User: The target is the lactose/cellobiose-specific IIB subunit of a Lactobacillaceae PTS system.

Target sequence: MNILLACGGGMSSSILAEALSKEAQNNGVTWEVNESSIDRVEDDLQEKDYQIVLLAPQVSFRKKYIAGLAEEKGAKLVLIPMTMYTPAKAKELFQLVNKEADHEL

Starting minibinder: PRELEIVVNKLRDFVKELQAGKSTLTTAEQFAVIEKLNQKLVKEMIKLEDAIEASGGDKDLKRAHKKYLSRYNGLLEAFIMFIINN

Folding the sequences together gives this model.
């Protein structure tokens, strides 16, 4: 499963992306978590198929715009709660994302 | 932009207090402060984006948008690294 992490930039988003991918691997699934600055999201969605777009809390002001881009590509938008925006919360974030990806009922 | 300056300065002062060991807040209380500041940032950034659109892309407003987002993200990064190291 391909996941695009829309962020404001910085090392924390790279750390979170790696932690989430590792947590998925620990649960027997392969998630490719690629980070994208908020300004690059449209281009990155054109370059690869993503099933989930994660939106970092500090760029949630772009929620409406990113939701439109995600819908156009058939991807689901998931907002990351501030309290989960750390590697220590990777398990909780995995469960949130897994629930949204498995949302067929 | 005046409200954005206030929000960013509050985050800076808060992170400085944490890094200096001057805070008695629990981790949960620290996240509550950060979440409140982020909510204020989001609200003010939406207003700034609306103002940019209404002005037809005013150059000074676009510059402010880039500046405050960059400053806020750098400070949020410092907070996250503090949590990781503590």
């Amino acid at each position: 499963m391909n996941i695009l992490l829309a962020c404001g930039g910085g090392m924390s988003s790279s750390i979170l992306a790696e932690a989430l991918s590792k947590e998925a691997q620990n649960n027997g699934v392969t998630w490719e978590v690629n980070e994208s600055s908020i300004d690059r999201v449209e281009d990155d969605l054109q370059e690869k198929d993503y099933q989930i777009v994660l939106l970092a809390p500090q760029v949630s002001f772009r929620k409406k715009y990113i939701a439109g881009l995600a819908e156009e590509k058939g991807a689901k938008l998931v907002l990351i709660p501030m309290t989960m925006y750390t590697p220590a919360k990777a398990k909780e974030l995995f469960q949130l994302v897994n629930k949204e990806a498995d949302h067929e009922l | 932009p005046r409200e954005l300056e206030i929000v960013v300065n509050k985050l800076r002062d808060f992170v400085k207090e944490l890094q200096a060991g001057k805070s008695t807040l629990t981790t949960a209380e620290q996240f509550a402060v950060i979440e409140k500041l982020n909510q204020k940032l989001v609200k003010e950034m939406i207003k700034l984006e609306d103002a940019i659109e209404a002005s037809g892309g005013d150059k000074d407003l676009k510059r402010a948008h880039k500046k405050y987002l960059s400053r806020y993200n750098g400070l949020l990064e410092a907070f996250i690294m503090f949590i990781i190291n503590n």

Advisor: Every structure and change in binding described here is predicted, not measured.

User: Is the binder swap L76P expected to enhance or reduce affinity?

Advisor: It is expected to reduce it. L76, in the binder's third helix, rests against target Q58 and M82. With proline there is no reliable model of the complex, perhaps because proline disrupts the helix. The starting design remains the reference, the best so far.

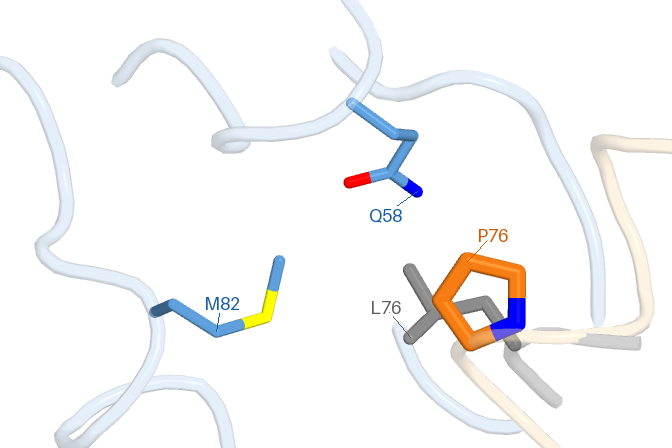
L76P laid onto the earlier design's pose, with the old side chain gray, the new one orange, and target Q58 and M82 blue. Only one of the repeated predictions is pictured each time, with dashes for its possible hydrogen bonds; the text goes by what most predictions agree on, which may be fewer bonds.

User: Is E77R likely to harm binding?

Advisor: Yes, it is likely harmful. E77, also in helix 3, touches target M11 and hydrogen-bonds to the backbone and side chain of target S12. The variant cannot be placed with confidence, plausibly because arginine cannot accept hydrogen bonds as a carboxylate does.

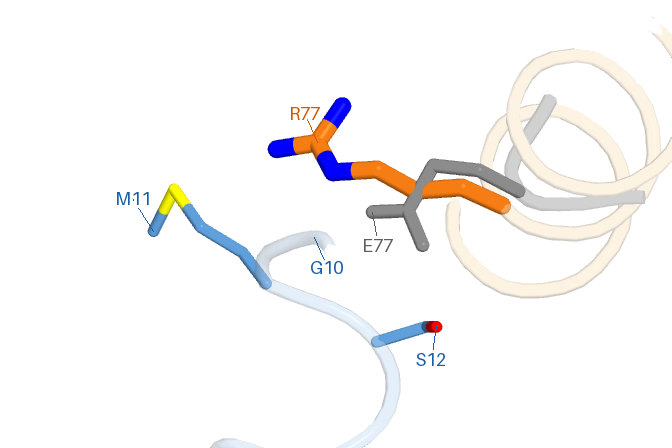
E77R beside target G10, M11 and S12.

User: Do E49F and L76R together weaken predicted binding?

Advisor: Yes, greatly. In the reference, E49 in helix 2 meets target F61 and forms a salt bridge with target R62. The swaps remove that acid and put a charge near target M82. No dependable arrangement emerges, and either could be responsible.

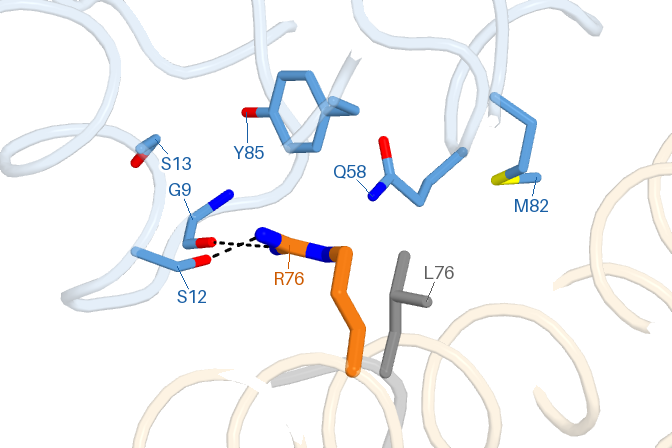
L76R amid target S12, Q58, M82 and Y85.

User: Would L76F hurt the binder's modelled grip?

Advisor: No, it should improve it greatly, and this design becomes the reference. Phenylalanine keeps leucine's contacts with target Q58 and M82 and also reaches Y85, suggesting that the ring fills spare room. Binder M81 gains target S12 and I15, though binder F31, N38 and H65 lose some packing.

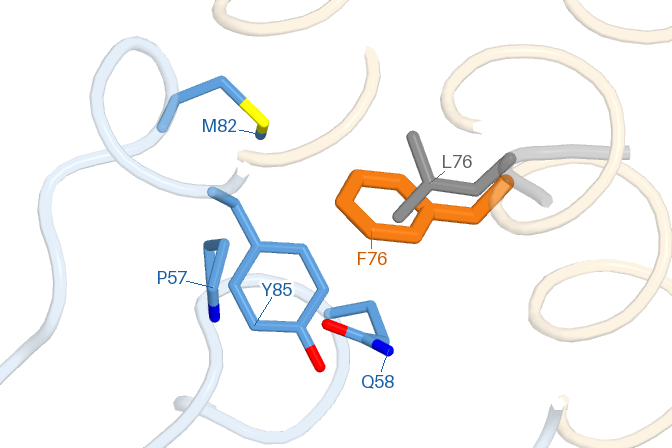
L76F among target P57, Q58, M82 and Y85.

User: Is Y72F with F76Y expected to enhance or reduce affinity?

Advisor: It is expected to reduce it sharply. Binder Y72 and F76 both lie against target Q58, and the variant has no trustworthy placement. A hydroxyl may fit poorly at position 76 or be missed at 72, but the pair cannot distinguish these possibilities.

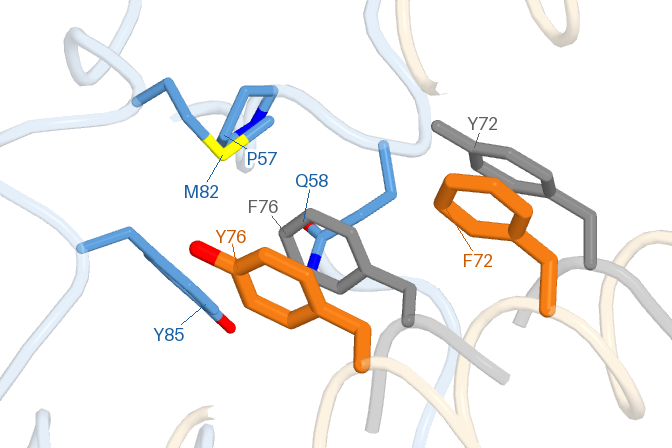
Y72F and F76Y near target P57, Q58, M82 and Y85.

User: Is I46P with E77R likely to be harmful?

Advisor: Yes, likely very harmful. Binder I46 only grazes target F61, whereas E77 hydrogen-bonds to target M11 and S12. How the variant sits is uncertain. E77R is already unfavorable alone, and proline may add to that by distorting helix 2.

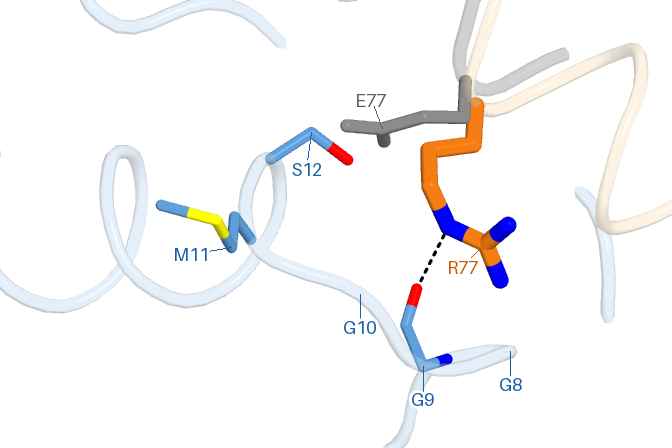
E77R by the target stretch from G8 to S12.

User: Do I34V and E35D weaken binding in the predictions?

Advisor: No, they strengthen it, and both enter the reference. These helix 2 positions touch target M82 before and after, while binder N38 and F76 gain contact with target P57. Shorter side chains may let the helix settle closer, though neither swap can be credited alone.

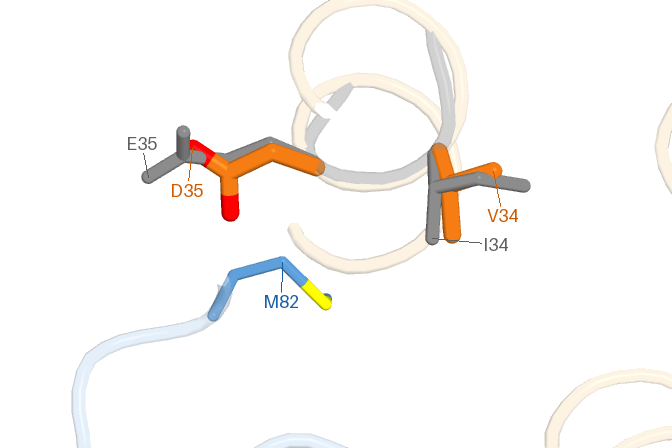
I34V and E35D next to target M82.

User: Would E77I be predicted to hurt the grip?

Advisor: Yes, it should weaken binding. Glutamate's hydrogen bonds to target M11 and S12 disappear, and isoleucine merely brushes G9, G10 and S12. A new hydrogen bond from binder N73 to target Q58 apparently does not compensate.

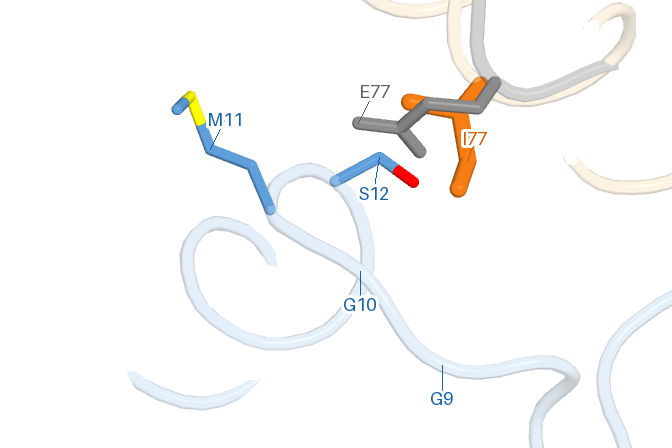
E77I facing target G9, G10, M11 and S12.

User: Is F31S expected to raise or lower affinity?

Advisor: It is expected to lower it substantially. F31, in helix 2, covers target M82, T83 and T86, while serine scarcely reaches M82. Losing that broad nonpolar surface probably outweighs a new contact between binder V42 and target S60.

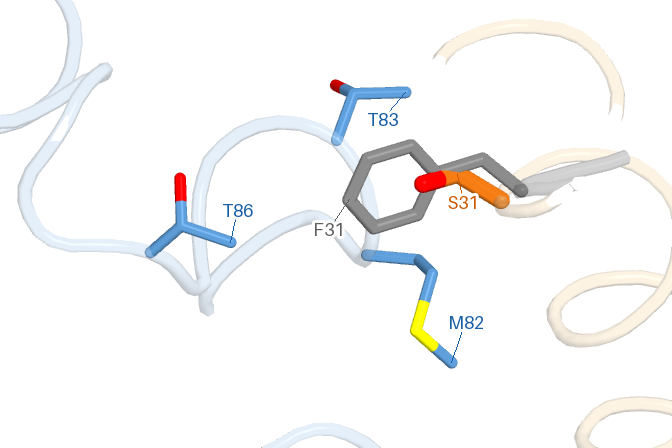
F31S with target M82, T83 and T86.

User: Are D35F and M45Y likely to harm binding?

Advisor: Yes, a large loss is likely. In helix 2, F35 hardly meets target M82, which aspartate lies against, while Y45 retains methionine's contact with target F61. Binder N38, I46 and E49 lose packing on target P57, F61 and R62, respectively, so either ring may be displacing the helix.

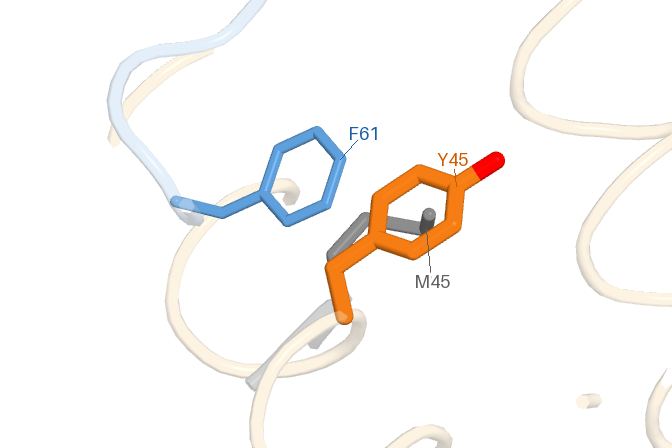
M45Y beside target F61.

User: Does I84Q weaken computed binding?

Advisor: Yes, considerably. I84, near the end of helix 3, sits against target I15 and P87. Glutamine keeps only P87, and binder M81 loses target S12 and I15. This patch seems to need a hydrophobic partner, which a polar amide does not supply.

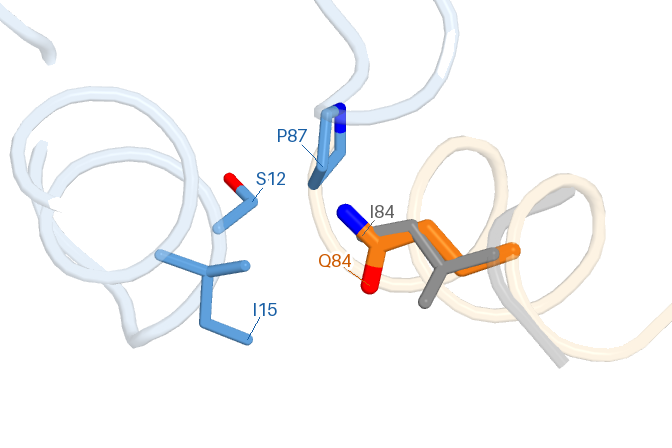
I84Q near target S12, I15 and P87.

User: Would L41F loosen the modelled grip?

Advisor: No, it should tighten it, so F41 joins the reference. Leucine at this helix 2 position only skims target Q58, whereas phenylalanine engages target F61. Pairing the aromatic rings plausibly buries more nonpolar surface.

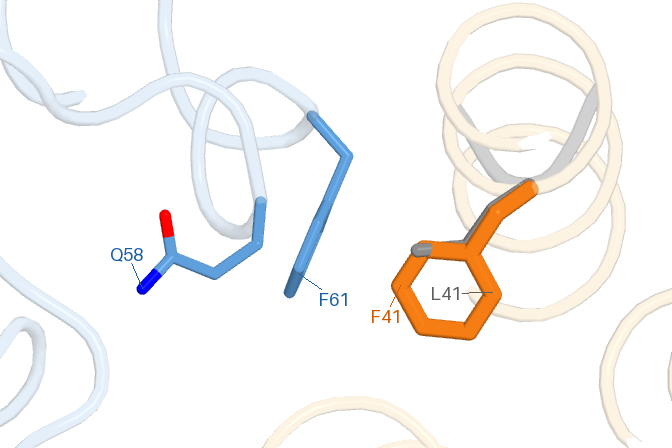
L41F with target Q58 and F61.

User: Is E77F expected to enhance or reduce affinity?

Advisor: A large reduction is expected. The ring lies on target G10, M11 and S12 but makes none of glutamate's hydrogen bonds. Binder F76 also loses target P57, and binder M81 loses target S12 and I15. Packing here appears to be a poor substitute for polar bonding.

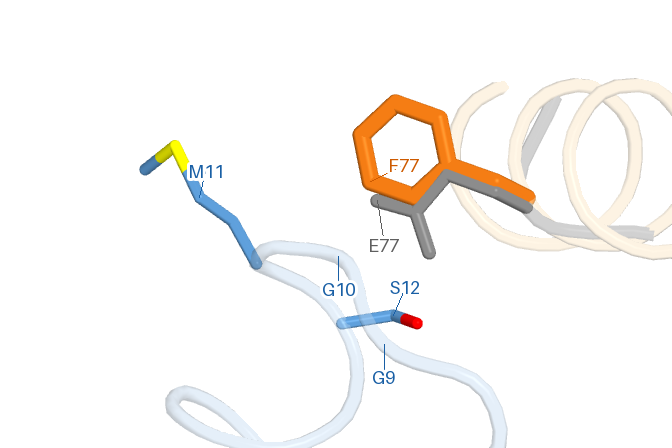
E77F alongside target G9, G10, M11 and S12.

User: Is N38H likely to be harmful?

Advisor: Yes, likely severely so. Histidine preserves asparagine's hydrogen bond to the target P57 backbone and its packing on P57 and M82, even adding a bond to S60. However, helix 2 neighbors D35, F41 and E49 lose packing on target M82, F61 and R62, respectively. The larger side chain may compromise the surrounding fit.

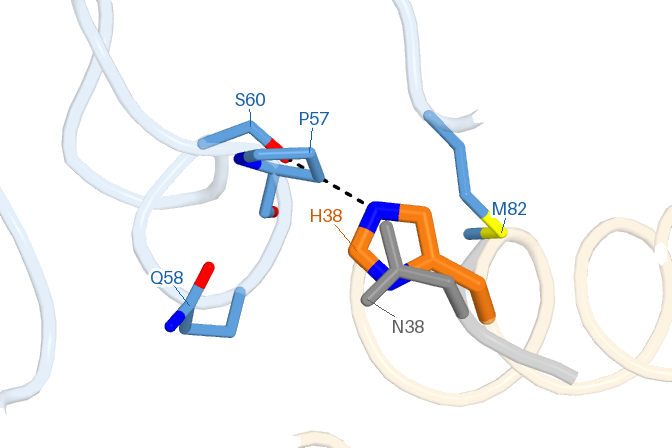
N38H among target P57, Q58, S60 and M82.

User: Do L69F and E77D weaken predicted binding?

Advisor: No, they strengthen it, and this design becomes the reference. In helix 3, F69 keeps leucine's contact with target F61 and adds G8 and V59. D77 retains the hydrogen bonds to target M11 and S12, while binder N73 gains bonds to target Q58 and the G8 backbone. The benefit could come from the larger ring, the shorter acid or both.

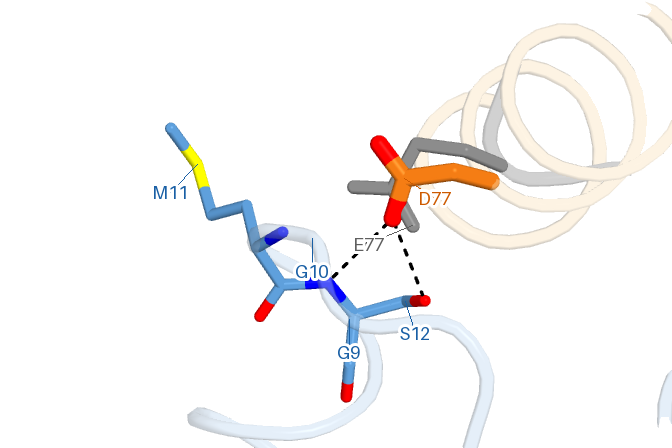
E77D by target G9, G10, M11 and S12.

User: Would V42I hurt the computed grip?

Advisor: No, binding should hold about steady, and the reference keeps valine. V42, in helix 2, touches target F61, and isoleucine also reaches Q58 and S60. The contacts do not explain why this brings no gain.

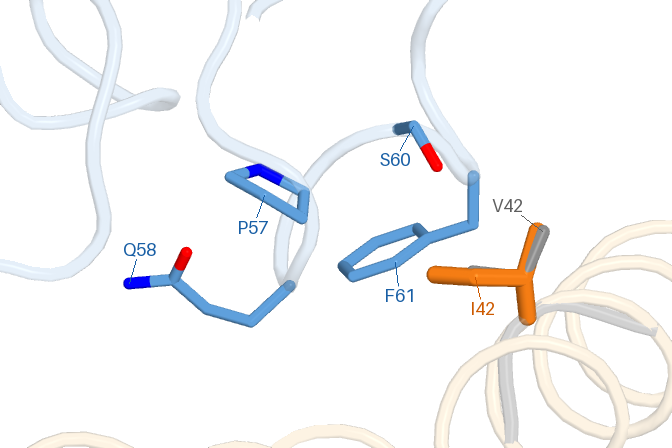
V42I near target P57, Q58, S60 and F61.

User: Are F41Y and M45W expected to enhance or reduce affinity?

Advisor: They are expected to reduce it steeply. Both positions still meet target F61, but binder N38 loses packing on target P57, as does binder E49 on target F61 and R62. Extra bulk from either swap may crowd this part of the interface.

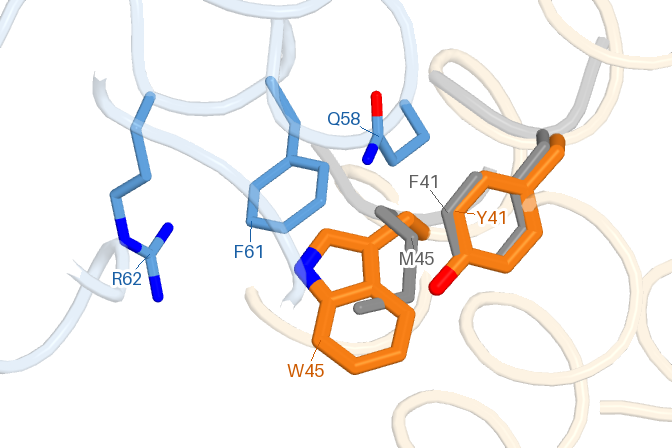
F41Y and M45W around target Q58, F61 and R62.

User: Which design comes out best overall?

Advisor: The one carrying I34V, E35D, L41F, L69F, L76F and E77D, which is predicted to bind far better than the start.

Its sequence: PRELEIVVNKLRDFVKELQAGKSTLTTAEQFAVVDKLNQKFVKEMIKLEDAIEASGGDKDLKRAHKKYFSRYNGLFDAFIMFIINN

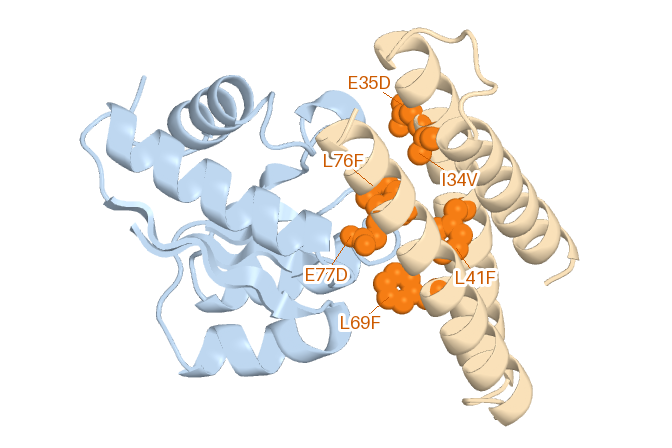
The whole final complex, with the target pale blue, the binder pale orange, and side chains that differ from the start as orange spheres.

User: What does this target want from a binder?

Advisor: The predictions favor hydrophobic packing from helices 2 and 3 around well-placed polar groups. They prefer phenylalanine at binder position 76 against target P57, Q58, M82 and Y85, at 31 over target M82, T83 and T86, and at 41 against target F61, with nonpolar I84 on target I15 and P87. For hydrogen bonding, they favor an acid at binder position 77 facing target M11 and S12, and compact N38 at the target P57 backbone. Binder V34 with D35, and F69 with D77, are supported only as pairs.

They disfavor proline in these helices, arginine or hydrophobic residues at 77, serine at 31, glutamine at 84 and histidine at 38. Designs with arginine or tyrosine at 76, or large rings at 45, also fare poorly, although each carries another swap. Added bulk seems to pay where it reaches open target surface and leaves the main hydrogen bonds and most neighboring packing intact.